# Fitting a minibinder to an EF-hand protein

The target, an EF-hand domain-containing protein from jawed vertebrates, presents a site where nonpolar side chains lie among charged groups and exposed backbone. A binder must cover the oily surface while finding partners, or leaving water, for the polar atoms nearby.

Target sequence: MNTTDGTGHLNLQEFKHLWNKIKQWKLVFTRFDTDKSSTISSFEMRNALTEAGFQLNIQLYDIICMRYANEHMELDFDSYISCLVRLEGMFRAFKAFDRDGDGLIKLNVFQWLQLTMYA

Starting binder, 66 residues: MSAREREEARRAMRVLLRNAEEIARSPSGTITLSPHEFIEVQESGEILRELGLYPEFLRRALRILQ

Modelled complex:
Amino acid sequence: MNTTDGTGHLNLQEFKHLWNKIKQWKLVFTRFDTDKSSTISSFEMRNALTEAGFQLNIQLYDIICMRYANEHMELDFDSYISCLVRLEGMFRAFKAFDRDGDGLIKLNVFQWLQLTMYA
Amino acid sequence: MSAREREEARRAMRVLLRNAEEIARSPSGTITLSPHEFIEVQESGEILRELGLYPEFLRRALRILQ
Repeated sequence: MNTTDGTGHLNLQEFKHLWNKIKQWKLVFTRFDTDKSSTISSFEMRNALTEAGFQLNIQLYDIICMRYANEHMELDFDSYISCLVRLEGMFRAFKAFDRDGDGLIKLNVFQWLQLTMYA
Repeated sequence: MSAREREEARRAMRVLLRNAEEIARSPSGTITLSPHEFIEVQESGEILRELGLYPEFLRRALRILQ
């Protein structure tokens, strides 16, 4: 559960929506964990994230792997779910800043610095 | 600091300092971010804070921004 916008509250309907997403993401993980090791490789992770609804470019994928994968470049289920919850929250936060809905936000230096401080 | 952490720090520093250069070159003093870039900035900031390098980033960024 991730509330990244600083308001700190998540209503009951938002919680139920996230819970349903987590159940779907568990099914995706299980499908890619074909050897039943309870981990997925970095290649499997990219495909699993795509199937879970996250389309990442290579640069962001590299950062995500460094943050969430272990030293063998694999993710266990807890790390996989943590990654998806954070990504969901961050894309939701972006949409809240994107008033025009054009897929871009424009920040001055102070807003940009604030973004680096409150990750 | 481990080798993995040094690589994380180097990558995070590069991302954010290139942002500072873009802001400095912008006629309006702004940067435009896609969703992926927005996430990248947040993750990079978190990495530098966790590794104790945010003060060094800030000093270098302010030098670029003058």

All structures and binding changes here are computed predictions, with no laboratory measurement behind them. Each step makes one or more swaps in the parent, the best design so far, and they carry forward only if predicted binding improves.

## Step 1: R4S+T32W+E46Q

Binder R4 hydrogen-bonds to the target backbone around M66, T32 rests on target L104, and E46 forms salt bridges with target R67 and R86. Together the swaps leave predicted binding about the same. S4 only grazes target M66 and Q46 keeps a hydrogen bond to target R86, while W32 spreads over target L104, I105 and K106. Gains and losses may cancel.

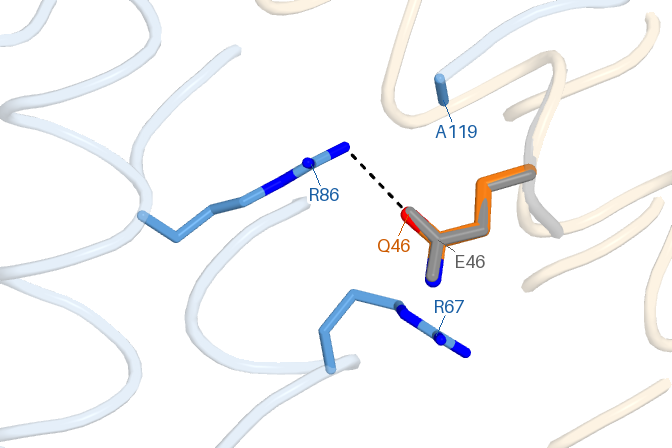
E46Q near target R67 and R86, with the old side chain gray, the new one orange and target residues blue. Throughout, dashed lines are the polar contacts of just the one model drawn; the text goes by what most predictions agree on, which may be fewer bonds.

## Step 2: R4H

In the binder's first helix, R4 hydrogen-bonds to the backbone of target C65, M66, A69 and N70. Histidine makes little predicted difference. It still packs on target M66 and bonds to its backbone, which may suffice.

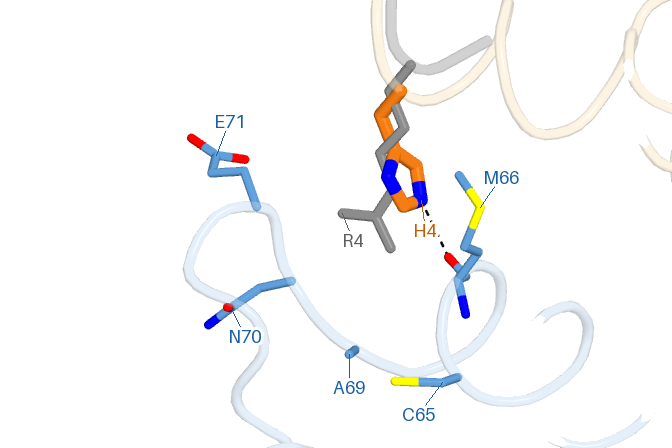
R4H beside target C65, M66, A69 and N70.

## Step 3: F38L

F38, in the binder's second helix, sits among target A93, F94, F97, I105 and L115. Leucine is predicted to weaken binding. It no longer reaches target A93 or F97, so it probably underfills the pocket.

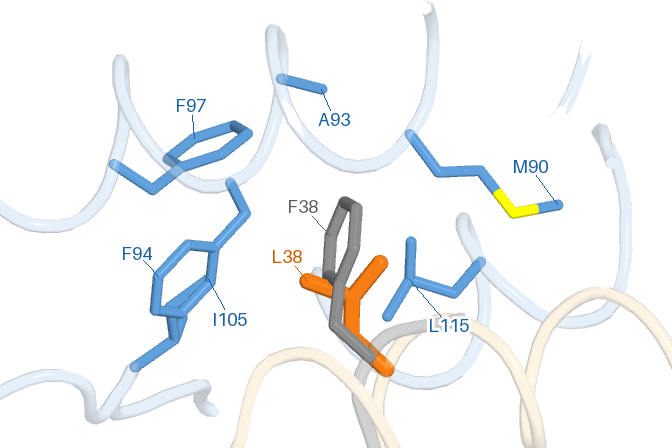
F38L among target A93, F94, F97, I105 and L115.

## Step 4: E43I

Binder E43, also in the second helix, pairs with target R67 and R86 while lying against target I63 and M90. The swap is predicted to strengthen binding greatly, and this design becomes the parent. I43 packs on target I63, M90 and R67, and binder E8 gains a salt bridge to that arginine. Burying a carboxylate against nonpolar groups probably costs more than its salt bridges repay.

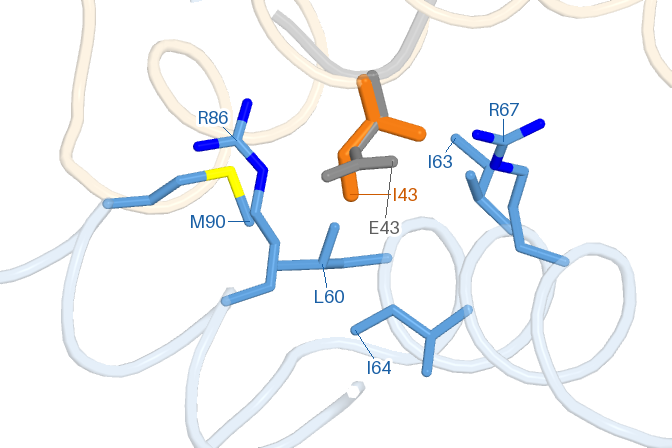
E43I among target I63, R67, R86 and M90.

## Step 5: T32V

On the binder's strand, T32 touches target L104. Predicted binding holds steady with valine, which also reaches target K106. Both side chains are β-branched and suit a strand, and the hydroxyl seems dispensable.

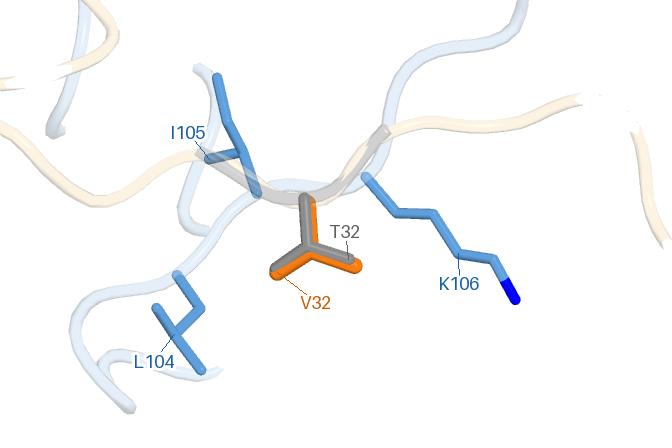
T32V beside target L104 and K106.

## Step 6: I39R

Binder I39 packs against target L60, M90 and F91. Arginine is predicted to impair binding severely. It meets the same residues, probably stranding its charge in oily surroundings, and the salt bridge from binder E8 is lost.

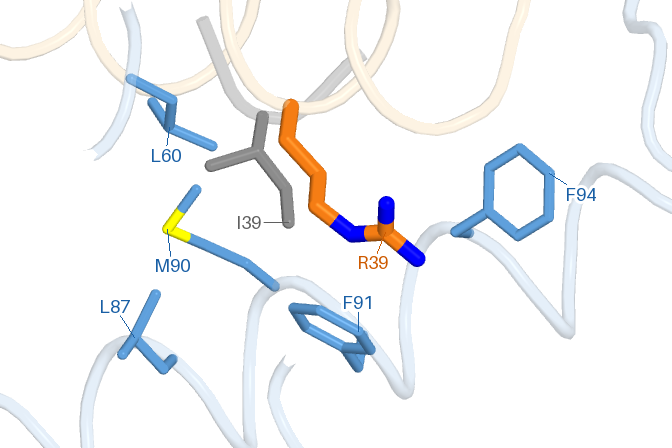
I39R among target L60, M90 and F91.

## Step 7: I31T

Binder I31 makes a backbone hydrogen bond with target L107 and packs on target W112. The swap has no clear effect on predicted binding. Threonine keeps both contacts, as a similarly branched residue plausibly would.

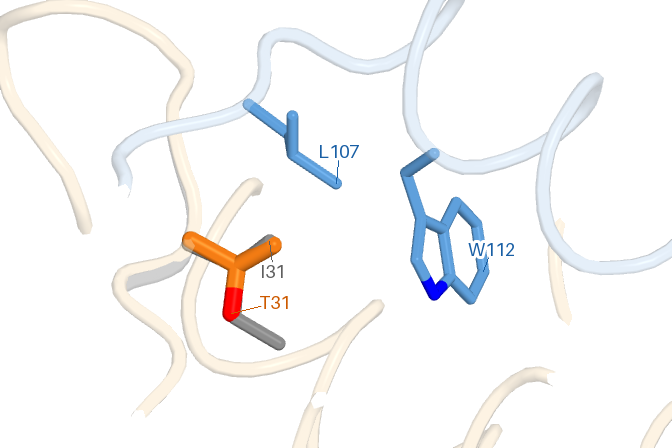
I31T beside target L107 and W112.

## Step 8: E8A

E8, in the binder's first helix, lies on target M66 and pairs with target R67. Alanine is predicted to improve binding and is carried forward. It keeps the methionine contact, while binder H36 gains contacts with target N57 and F91, and I47 with target I63. A small, helix-favoring residue may let the binder settle more closely, outweighing the lost salt bridge.

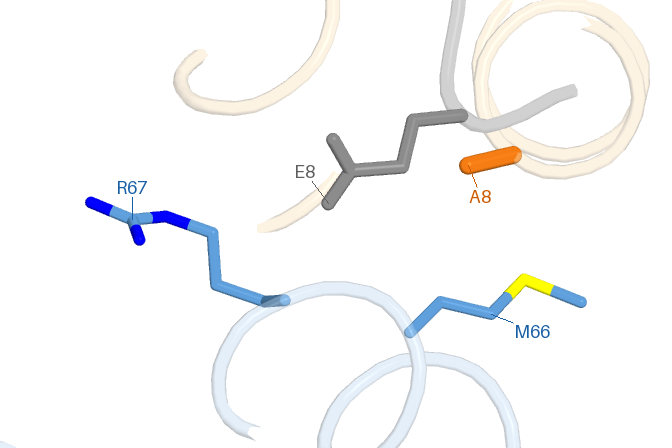
E8A beside target M66 and R67.

## Step 9: R4H+I23M+P35A

Binder R4 now bonds to the backbone of target C65 and A69, I23 packs on target V109 and W112, and P35 on target F91 and F94. The combination is predicted to strengthen binding, giving a new parent.

H4 bonds to the backbone of target M66 and A69 and packs on target M66, N70 and E71. M23 and A35 keep their predecessors' partners. No single swap can take the credit, and R4H alone was neutral in an earlier parent.

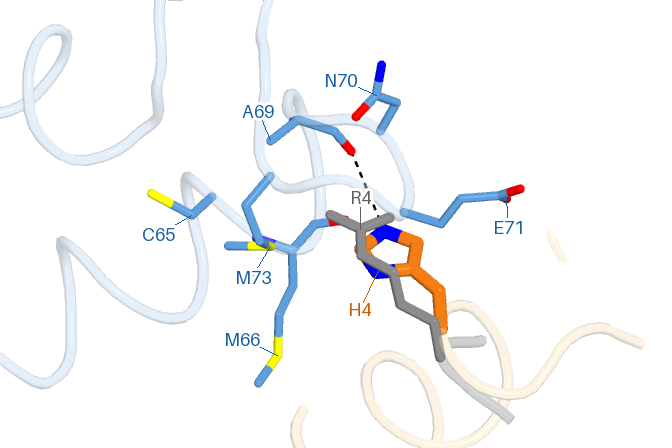
R4H beside target M66, A69, N70 and E71.

## Step 10: R11Y+E40K+V41N

Binder R11 bonds to the backbone of target Q59 and packs on target I63 and M66. E40 touches target I63, and V41 target L115. Predicted binding is essentially unchanged. All three replacements keep that packing, and N41 hydrogen-bonds to target W112 as binder N19 ceases to. The polar contacts may simply trade off.

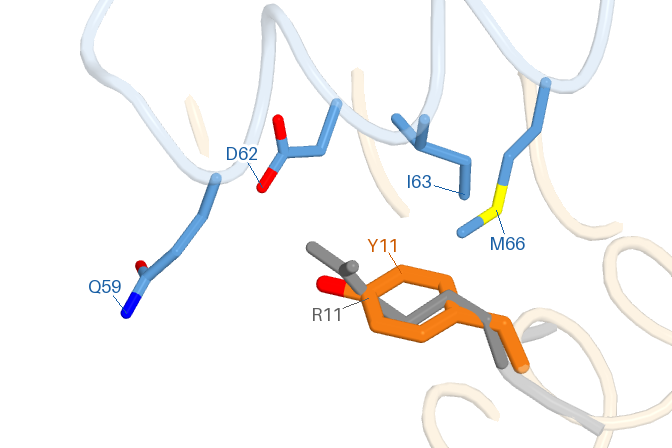
R11Y near target Q59, I63 and M66.

## Step 11: I43Y

Binder I43 rests on target I63, R67 and M90. Tyrosine is predicted to weaken binding sharply, although it also reaches target L60, I64, Y68, R86 and L87. The ring probably crowds the site and buries its hydroxyl. With step 4, this suggests a preference for a medium-sized nonpolar group.

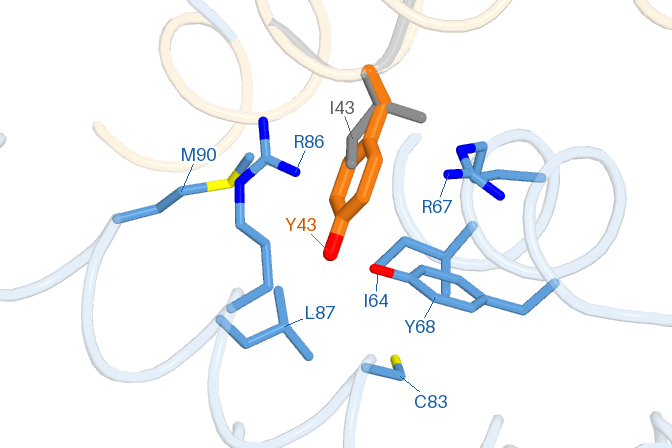
I43Y among target I64, R67, Y68, R86, L87 and M90.

## Step 12: M23F

M23, in the binder's first helix, covers target V109 and W112. Phenylalanine leaves predicted binding level. It adds a contact with target N108 while binder L65 loses target V109, suggesting that this spot accepts different nonpolar shapes.

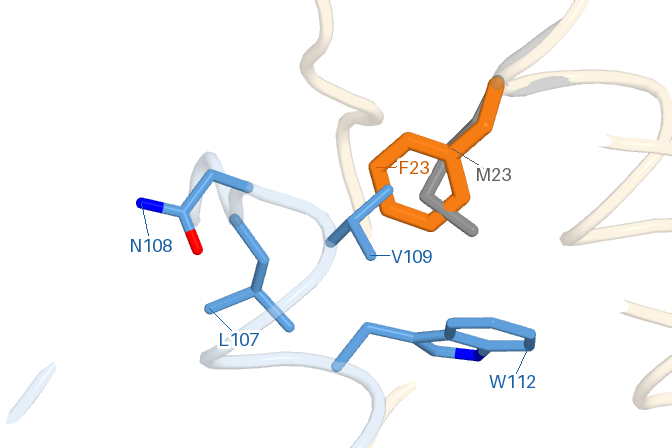
M23F beside target N108, V109 and W112.

## Step 13: L16D

L16, in the same binder helix, packs on target T116. Aspartate is predicted to impair binding greatly. The variant cannot be placed reliably on the target, so its contacts are unknown. A poorly solvated charge could disturb the interface or the binder's own fold.

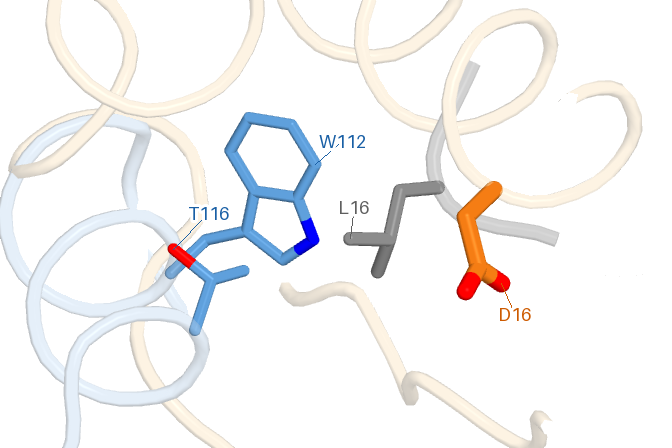
L16D laid onto the parent's pose, near target W112 and T116.

## Step 14: A35V+F38R+E40W

Binder A35 touches target F91 and F94, F38 fills the pocket by target A93, F94, I105 and L115, and E40 touches target I63. These swaps are predicted to weaken binding. V35 keeps its partners and W40 adds target Q59 and L60, but R38 loses target A93. A charge in that pocket is a plausible cause, though it is not tested alone.

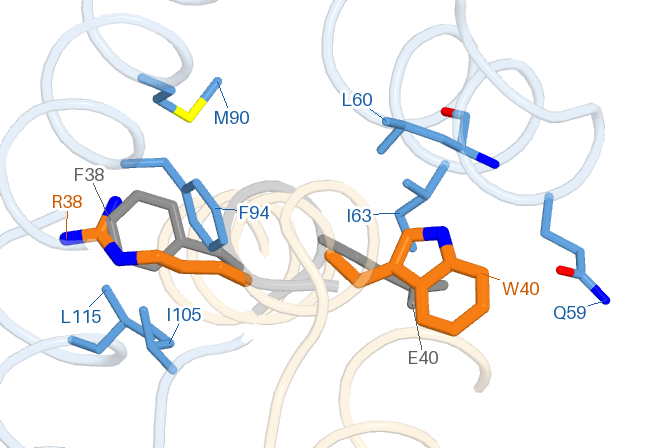
F38R and E40W near target Q59, L60, I63, F94, I105 and L115.

## Step 15: I31L+T32N+V41W

Binder I31 pairs with the backbone of target L107, T32 rests on target L104, and V41 on target L115. The model predicts weaker binding. L31 keeps its backbone bond and adds target W112, N32 leaves target L104, and W41 spreads across target L107, W112, L115 and T116. Crowding by tryptophan or loss of β-branching on the strand could be responsible.

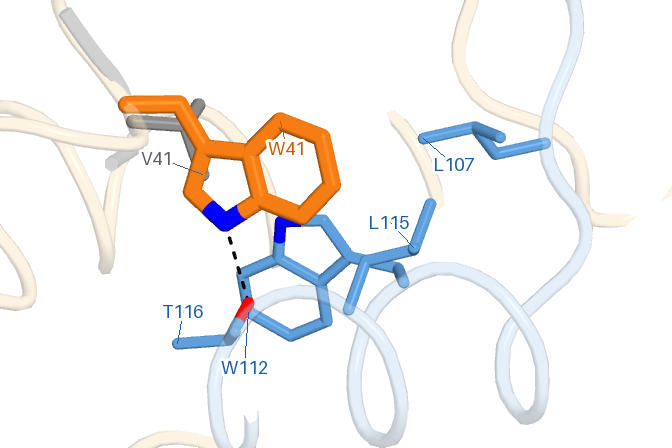
V41W among target L107, W112, L115 and T116.

## Step 16: A35P+F38Y+Q42M

Binder A35 lies on target F91 and F94, F38 occupies its pocket, and Q42 packs on target M90 and L115. Predicted binding hardly moves. P35 and Y38 keep the same partners, and M42 adds target A119. The pocket appears to accept either aromatic ring.

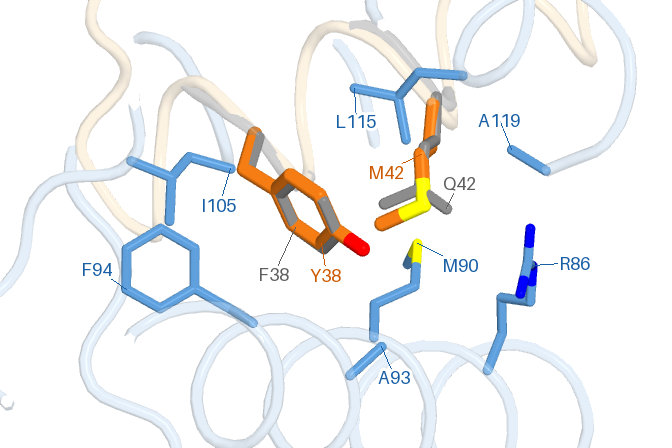
F38Y and Q42M near target M90, A93, F94, I105, L115 and A119.

## Step 17: A20G

A20, in the binder's first helix, only brushes target W112. Glycine is predicted to bind about equally well. It remains just as marginal a contact, so the methyl group probably contributes little.

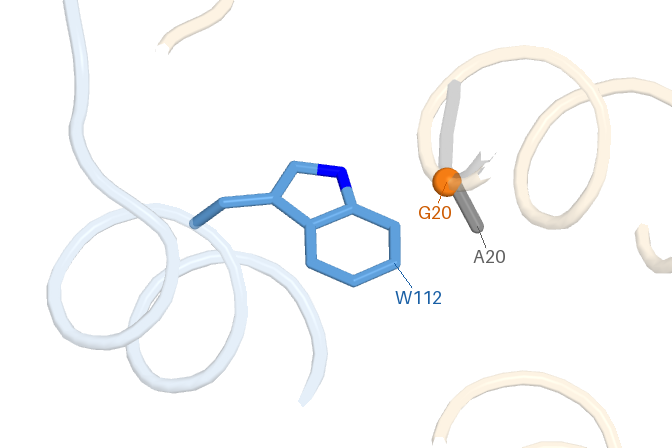
A20G near target W112.

## Step 18: A35G

Early in the binder's second helix, A35 packs on target F91 and F94. Glycine is predicted to weaken binding drastically, and no dependable bound structure emerges. Removing the side chain may both leave a gap and loosen the helix, whereas proline, alanine and valine all touch the two rings.

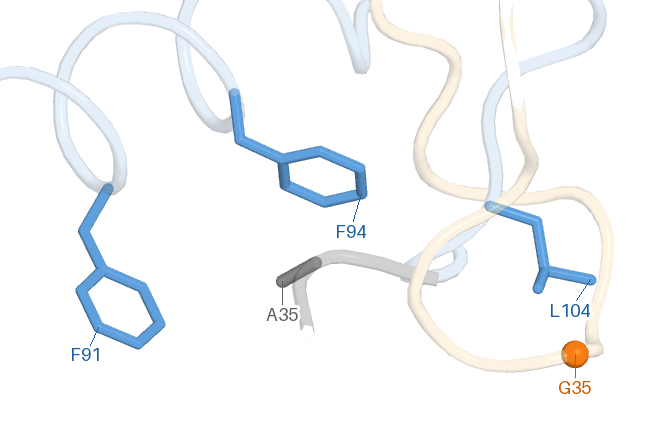
A35G laid onto the parent's pose, near target F91 and F94.

## What the target wants

The best design comes from step 9 and carries R4H+E8A+I23M+P35A+E43I. Its interface is modelled with confidence, and it is predicted to bind far better than the starting design.

Final binder: MSAHEREAARRAMRVLLRNAEEMARSPSGTITLSAHEFIEVQISGEILRELGLYPEFLRRALRILQ

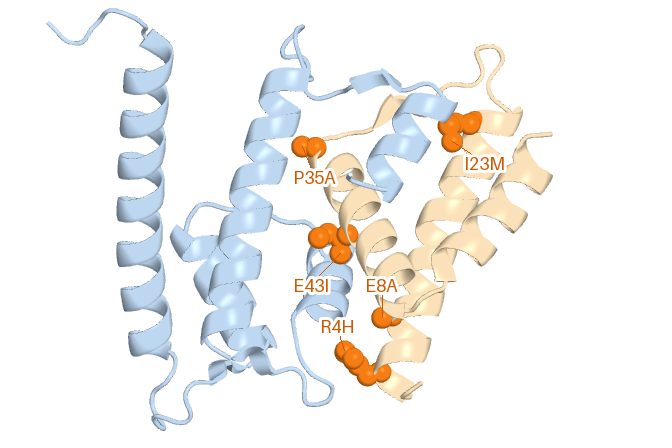
The final complex, with the target pale blue, the binder pale orange and the changed side chains as orange spheres.

The predictions favor a nonpolar face on the binder's second helix: alanine or proline at 35 against target F91 and F94, an aromatic ring at 38 by target A93 and I105, and isoleucine at 39 and 43 around target M90. In the first helix, they favor leucine at 16 and alanine at 8, and tolerate several nonpolar shapes at 23.

Around this core, binder residues 31 and 33 pair with the backbone of target L107 and I105, and E46 meets target R67 and R86. The predictions disfavor aspartate at binder position 16, arginine at 39, glutamate or tyrosine at 43, leucine at 38 and glycine at 35. Side chains that match the local size and polarity fare better than those that merely add contacts.